# Varying a nanobody against a DUF2087 protein

The target is a protein containing DUF2087, a domain of unknown function, and the sequence used here may be just one domain of it. The binding site combines strand and loop residues.

Target sequence: MEIIKFPFDSVAFFERCVRNKTIPRNDFEKQAILMRLIEDFKDDTFYSEQDVDGSIKKYFEDYALLRREFVNFGYMGRDASGAKYWVTKRKLTKEDVSKNTILRRHAKVFGVLDEK

The binder is a 115-residue nanobody, numbered sequentially along its chain.

Starting design: QVQLVESGGGLVQAGGSLRLSCAASGFTVSSLMMYWYRQAPGKEREWVAAIRKKTGAAEYADSVKGRFTISRDNAKNTVYLQMNSLKPEDTAVYYCYVYKGGSYWGQGTQVTVSA

In silico complex, binder last:
């Protein structure tokens, strides 16, 4: 399991996105947002949709989008009804990126998958 | 280091029971929240059950609540899924899962429930 290290200052990037009220369109850049946001959630804990939204909206107005992206990219699990959320990962791996076609394509711009 | 090995799957008639085991190594099962997932052919992997590290309290997907029980045996470092009143729609490969600095899945164990 090999962890992705962002080739840009992810802390500064997150702060700029919050300040500008923008969520990046590039799915690889979006991982830096999601990885920072997931730090605010505890292990061993089930959260309601309201809990997740409440945490995200401290930073971004479109919290429903980011809540869905947590699940889409595997940072959170969710039950079938959407009543329960929990943390399932905190770090992005090279395997995560290589298995997702769009994410892989967006990550190529940054050279993070230059291993054959 | 972290390794998860599922066992106990098989073929069973509807209404029957099975107990799945997830033997863990590289960590203590009571130190991390642990999960069961399943994946039916052609479908996305779905969450089934979880057991909390601190309290050992169980959580279940609505589709299995009342029929399945997650438990652990700390001495054997093993998590179990007792599946009762099985239905054909429970047919899937069952995986245990843990997050410990990364995502770790077992190889899966096949459960097939015939009508």
């Amino acid at each position: 399991m090999e962890i992705i290290k962002f080739p840009f200052d992810s802390v500064a990037f997150f702060e700029r996105c919050v300040r500008n009220k923008t969520i990046p369109r590039n799915d690889f850049e979006k991982q830096a947002i999601l990885m920072r946001l997931i730090e605010d959630f505890k292990d061993d804990t089930f959260y309601s949709e309201q809990d997740v939204d409440g945490s995200i909206k401290k930073y971004f107005e479109d919290y429903a989008l980011l809540r869905r992206e947590f699940v889409n990219f595997g940072y959170m699990g969710r039950d079938a009804s959407g009543a329960k959320y929990w943390v399932t990962k905190r770090k992005l791996t090279k395997e995560d990126v290589s298995k997702n076609t769009i994410l892989r394509r967006h990550a190529k711009v940054f050279g993070v998958l230059d291993e054959k | 280091q972290v390794q998860l090995v599922e066992s106990g799957g098989g073929l069973v008639q509807a209404g029957g029971s099975l107990r799945l085991s997830c033997a863990a190594s590289g960590f203590t099962v009571s130190s991390l929240m642990m999960y069961w997932y399943r994946q039916a052919p052609g479908k996305e992997r779905e969450w089934v059950a979880a057991i909390r590290k601190k309290t050992g309290a169980a959580e279940y997907a609505d589709s299995v609540k009342g029929r399945f029980t997650i438990s652990r045996d700390n001495a054997k470092n093993t998590v179990y899924l007792q599946m009762n009143s099985l239905k054909p729609e429970d047919t899937a490969v069952y995986y245990c899962y843990v997050y410990k600095g990364g995502s770790y899945w077992g190889q899966g164990t096949q459960v097939t429930v015939s009508a």

All structures and binding outcomes here are computed, not measured.

At the start, the binder's CDR2 meets target D44, F46 and K84, while CDR1 touches D44, F46, W86 and V87. Framework W47 lies against target F46, D79 and W86, and CDR3 reaches M1 and the T88–K91 loop. Each variant is built on the current lead and compared with it.

## S103→H

Q: How does S103→H affect predicted binding?

A: Unfavourably: predicted binding suffers. This CDR3 serine only grazes target M1, T88 and K89, and with histidine the complex cannot be modelled confidently. The ring may need more room than is available. Serine stays.

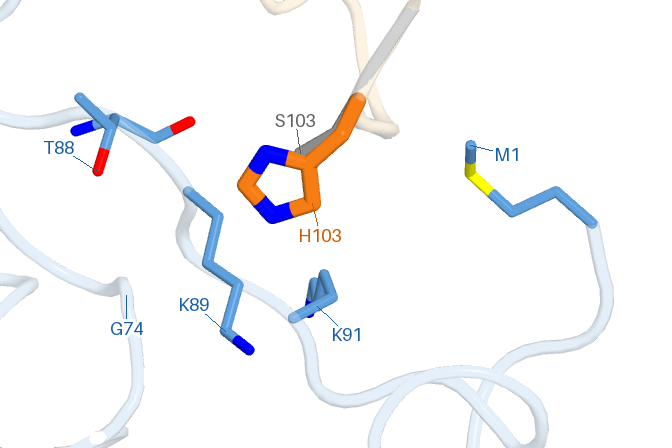
S103→H overlaid on the earlier pose near target M1, T88 and K89, with the old side chain gray, the new one orange and target residues blue. Here and below, any dashes link polar atoms that lie close in one sampled model; the discussion ignores those that don't recur across predictions.

## Y35→F

Q: Would Y35→F tighten or loosen the modelled grip?

A: Tighten it, by a lot. In CDR1, tyrosine rests against target W86 and hydrogen-bonds to the V87 backbone. Phenylalanine keeps only the W86 contact. Burying a hydroxyl means stripping away its water, and this bond may not repay that cost. This variant becomes the current lead.

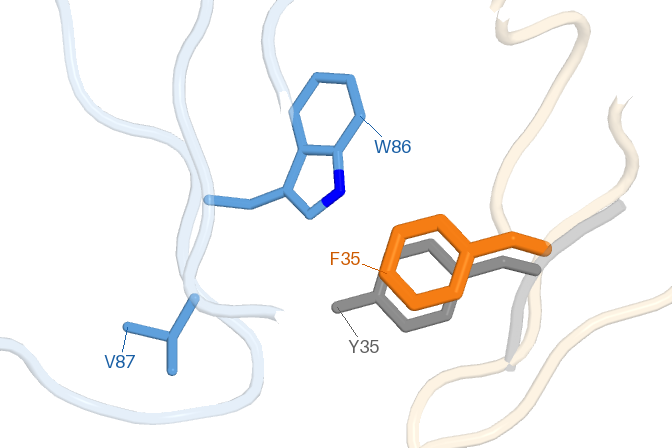
Y35→F beside target W86 and V87.

## M33→N/R52→M

Q: Is binding expected to get better or worse with M33→N/R52→M?

A: Much worse, most likely. CDR1's M33 lies against target D44 and F46, and CDR2's R52 against D44. The variant has no reliable placement. It gives up both a greasy side chain beside an aromatic ring and a positive charge near an acid, and either could matter. Both changes are dropped.

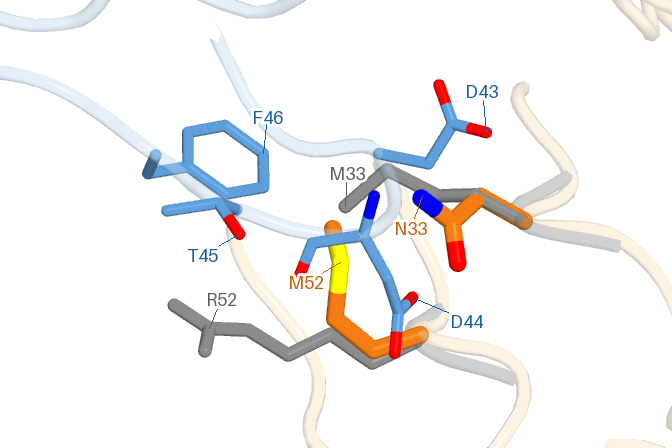
M33→N/R52→M overlaid on the earlier pose near target D44 and F46.

## K53→R/Y99→F

Q: Does K53→R/Y99→F give the target a stronger predicted partner?

A: No, a far weaker one. In the lead, CDR2's K53 touches target D44 and bonds to it through its own backbone. CDR3's Y99 lies along T88 and K89 and hydrogen-bonds to the R90 and K91 backbone. The variant's pose is uncertain, and blame cannot be divided between the changes. Neither is kept.

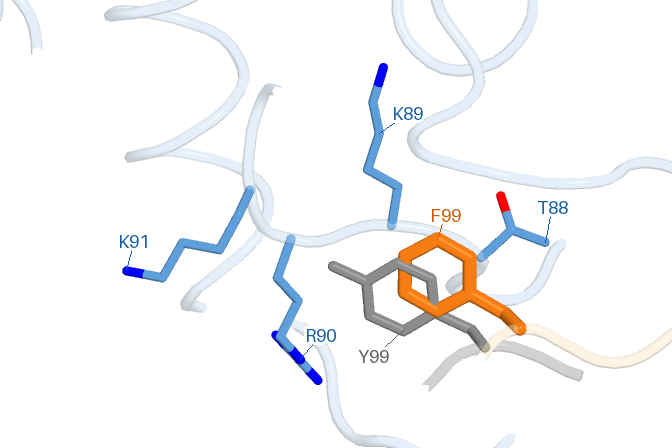
Y99→F beside target T88, K89, R90 and K91.

## F35→L

Q: Does F35→L reduce the computed affinity?

A: No, it seems to increase. Leucine keeps this CDR1 position against target W86, and binder M33 now reaches W86 too. A smaller hydrophobic side chain may let the two residues settle around the tryptophan together. L35 joins the current lead.

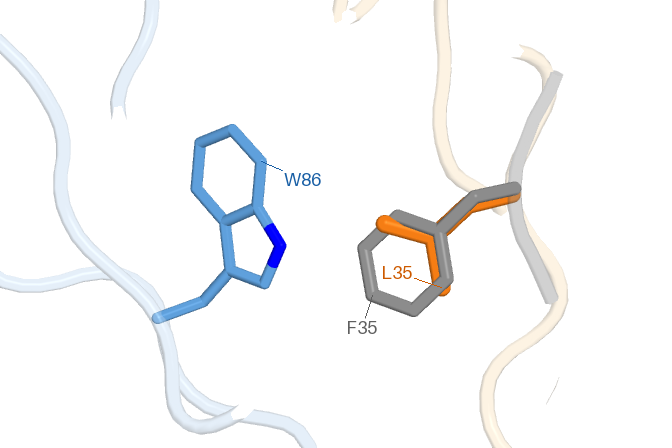
F35→L beside target W86.

## Y99→W

Q: Is the Y99→W variant predicted to bind more or less avidly?

A: Far less avidly. Tryptophan still meets target T88 and K89 but lacks tyrosine's hydrogen bond to the R90 backbone. The contacts alone don't settle the cause, though the bigger ring may fit poorly against this loop. The lead is unchanged.

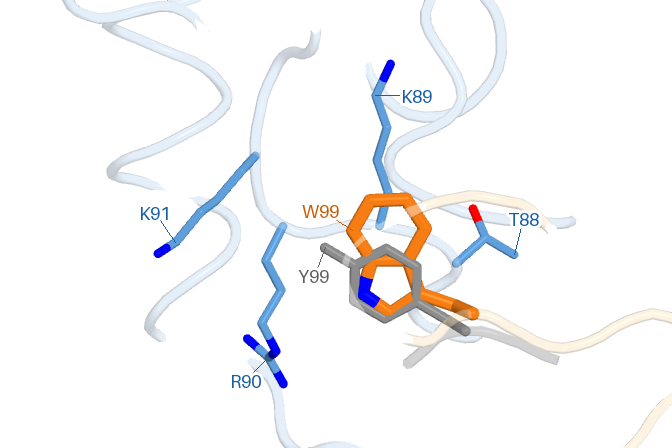
Y99→W beside target T88, K89, R90 and K91.

## G101→D

Q: What is the computed effect of G101→D?

A: Neutral: predicted binding is essentially unaltered. This CDR3 glycine brushes target M1 and I3, and aspartate brushes only M1. The added charge finds no steady partner, and the change is set aside.

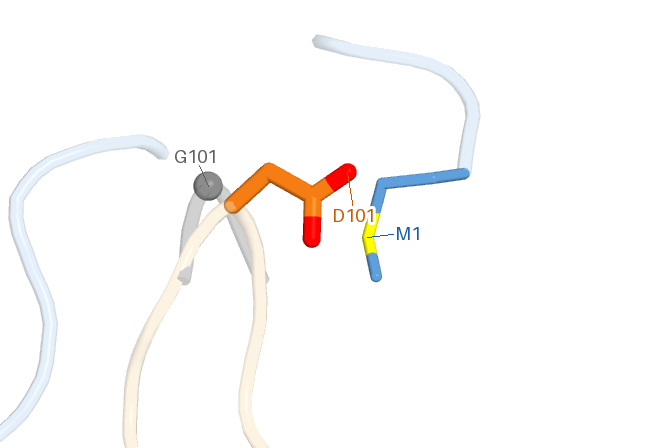
G101→D near target M1.

## K53→Y

Q: Would K53→Y tighten or loosen the predicted hold?

A: Neither, likely. Like lysine, tyrosine touches target D44 and bonds to it through the binder's backbone. That bond needs no particular side chain, which may explain why the positive charge is dispensable. The lead keeps lysine.

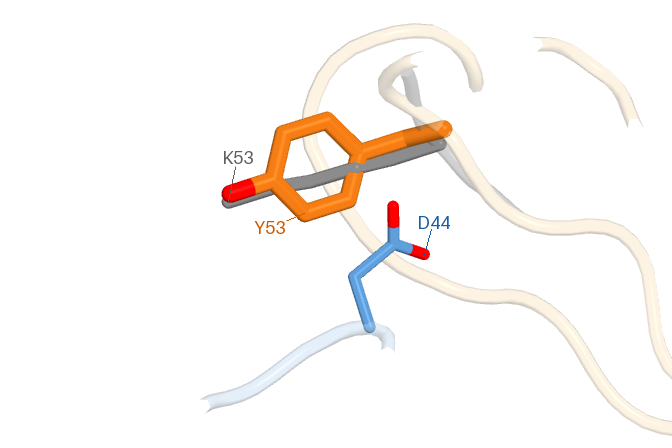
K53→Y beside target D44.

## R52→E/E59→P

Q: Does modelled binding get worse or better with R52→E/E59→P?

A: Far worse, most likely. In CDR2, R52 contacts target D44, while E59 rests on F46 and forms a salt bridge with K84. No dependable pose emerges for the variant. Glutamate could repel D44, and proline cannot make the salt bridge and may distort the backbone. The effects can't be separated, and both changes are discarded.

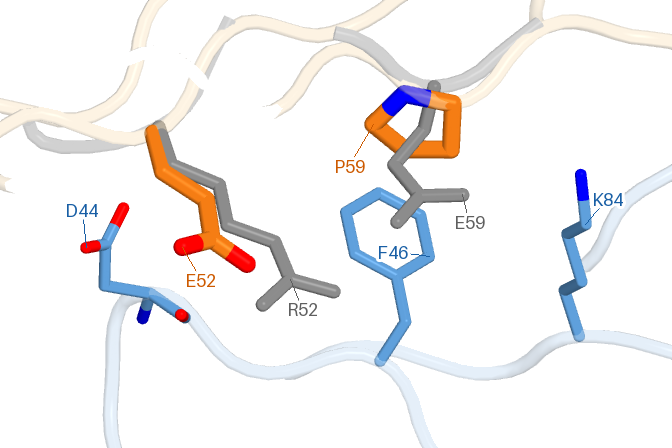
R52→E/E59→P overlaid on the earlier pose near target D44, F46 and K84.

## M33→R

Q: Does M33→R make a stronger partner in the prediction?

A: No, a much weaker one. This CDR1 methionine spans target D44, F46 and W86, and with arginine the binder cannot be placed with confidence. Despite the nearby acid, the two aromatic rings probably make this a poor home for a charge. Methionine stays.

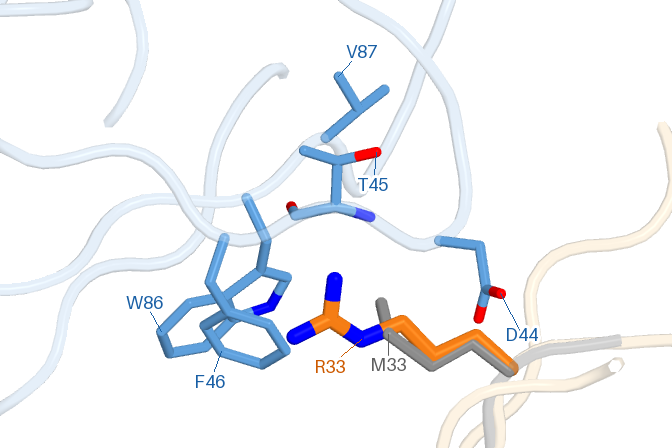
M33→R overlaid on the earlier pose near target D44, F46 and W86.

## K53→Y/G102→A

Q: Does K53→Y/G102→A lower the predicted affinity?

A: No, it seems steady. Y53 again preserves the contacts with target D44. In CDR3, alanine turns glycine's glancing touch on target M1 into a proper contact, apparently too small a gain to matter. Neither change is adopted.

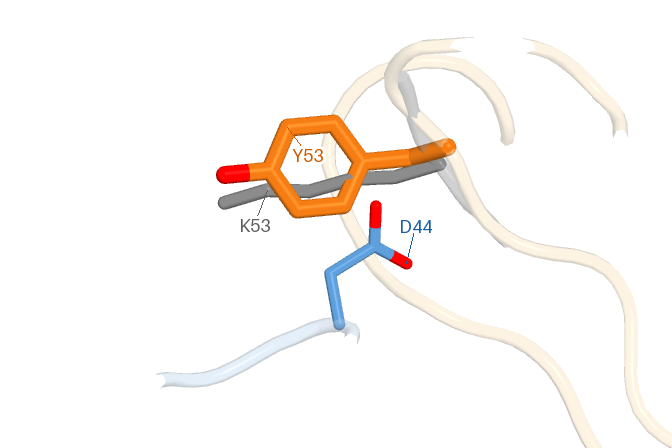
K53→Y beside target D44.

## K53→Y/Y97→F

Q: Is the K53→Y/Y97→F variant expected to bind less or more avidly?

A: More avidly. The contacts with target D44 persist, while CDR3 position 97 trades a hydrogen bond to the target's T88 backbone for packing against that residue. Since K53→Y alone is neutral on this same lead, Y97→F probably supplies the gain. As at position 35, the hydroxyl may cost more to bury than it returns. Both changes enter the current lead.

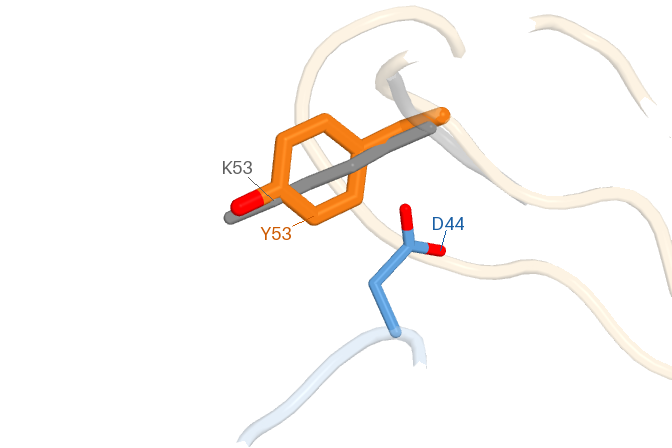
K53→Y beside target D44.

## L35→I

Q: How does predicted binding respond to L35→I?

A: Very unfavourably. Leucine sits against target W86, whereas isoleucine only skims W86 and T88. Binder Y99 gains a hydrogen bond to the K91 backbone, which evidently doesn't compensate. The two side chains are isomers, so shape is the likely issue: isoleucine branches closer to the backbone. Leucine stays.

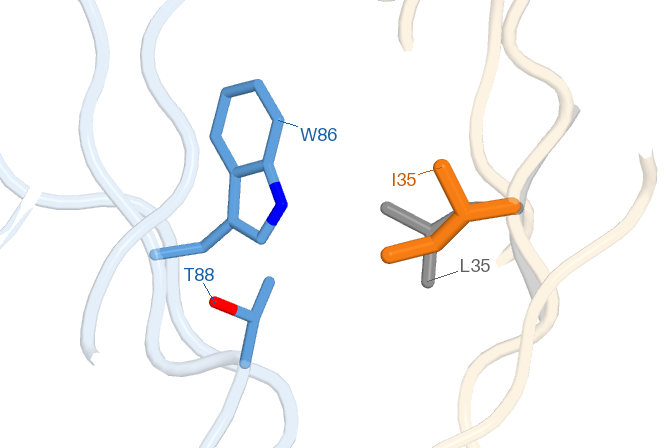
L35→I near target W86 and T88.

## A50→L

Q: Would A50→L tighten or loosen the computed grip?

A: Loosen it, sharply. This CDR2 alanine's methyl group meets target F46, and with leucine the modelled complex becomes unreliable. The spot is probably too tight for more bulk, even hydrophobic bulk. Alanine is retained.

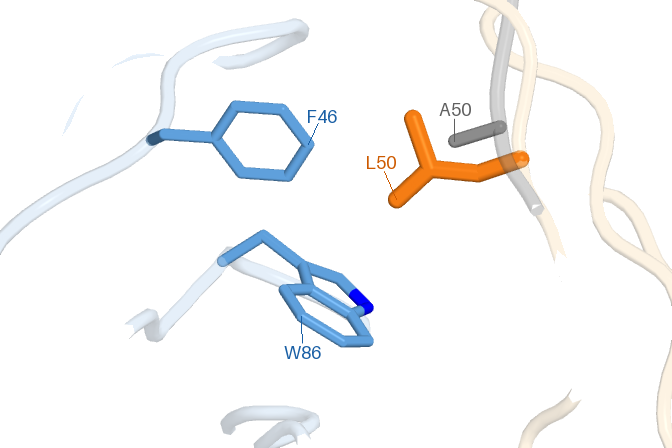
A50→L overlaid near target F46 and W86.

## Y99→A/G101→D

Q: Is predicted binding better or worse with Y99→A/G101→D?

A: Better, most likely. Y99 lies along target T88, K89 and R90 and bonds to the R90 backbone, while alanine touches only T88. Position 101 goes from no steady contact to packing against K91 and forming backbone-to-backbone hydrogen bonds with R90 and K91. Elsewhere, binder Y60 loses its backbone bond to target K84.

Removing the ring may let CDR3 approach the target's loop. However, Y99→A is untested alone and G101→D was neutral on an earlier lead, so the credit belongs to the pair. Both are carried forward.

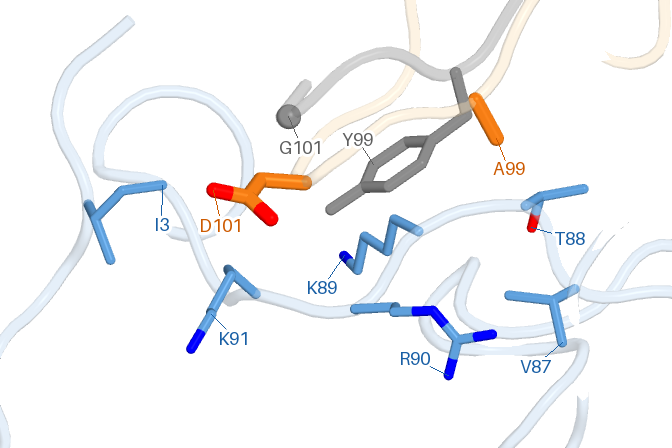
Y99→A/G101→D beside target T88, K89, R90 and K91.

## Y104→L

Q: Does Y104→L offer the target a stronger modelled partner?

A: No, a far weaker one. This CDR3 tyrosine rests against target M1, while leucine makes no lasting target contact. It probably lacks the ring's reach and broad face. Tyrosine stays.

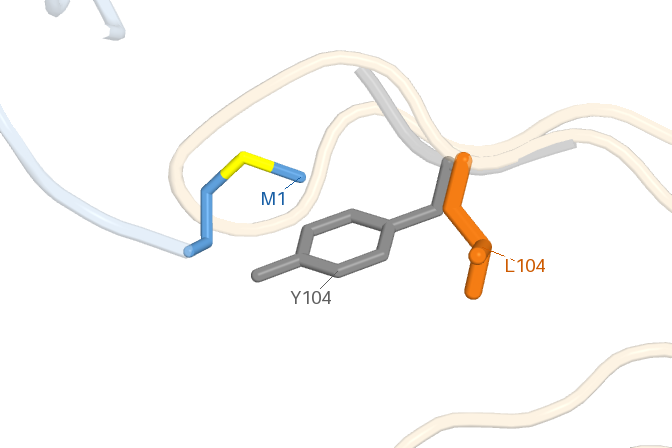
Y104→L near target M1.

## The final design

The best design overall carries Y35→L/K53→Y/Y97→F/Y99→A/G101→D. It is predicted to bind far better than the start, with a confidently modelled interface.

Final sequence: QVQLVESGGGLVQAGGSLRLSCAASGFTVSSLMMLWYRQAPGKEREWVAAIRYKTGAAEYADSVKGRFTISRDNAKNTVYLQMNSLKPEDTAVYYCFVAKDGSYWGQGTQVTVSA

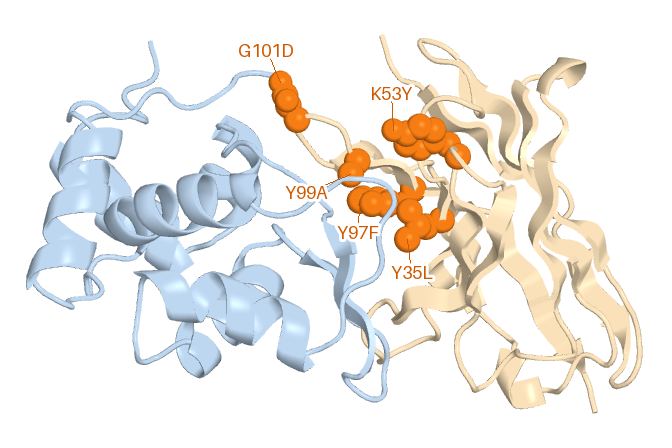
The final complex, with the target pale blue, the binder pale orange and side chains that differ from the start as orange spheres.

## What this target wants

The predictions favor well-fitted nonpolar side chains around target F46 and W86: methionine at binder position 33, a small alanine at 50 and leucine at 35, where phenylalanine comes second. Framework W47 also covers this patch and Y37 hydrogen-bonds to W86, though neither is varied here.

Near target D44 and K84, they favor keeping R52 and the salt-bridging E59, although these are only changed in pairs. Binder positions 53 and 54 bond to D44 through their backbones, and 53 accepts lysine or tyrosine.

In CDR3, they favor phenylalanine at 97 against target T88, and A99 together with D101, whose backbone pairs with R90 and K91. The small S103 ends up bonded to the T88 backbone, and Y104 supplies a ring against M1.

The predictions argue against arginine at 33, isoleucine at 35, extra bulk at 50, 99 or 103, and leucine at 104. They also caution against prizing every hydrogen bond, since positions 35 and 97 both appear to do better without a tyrosine hydroxyl.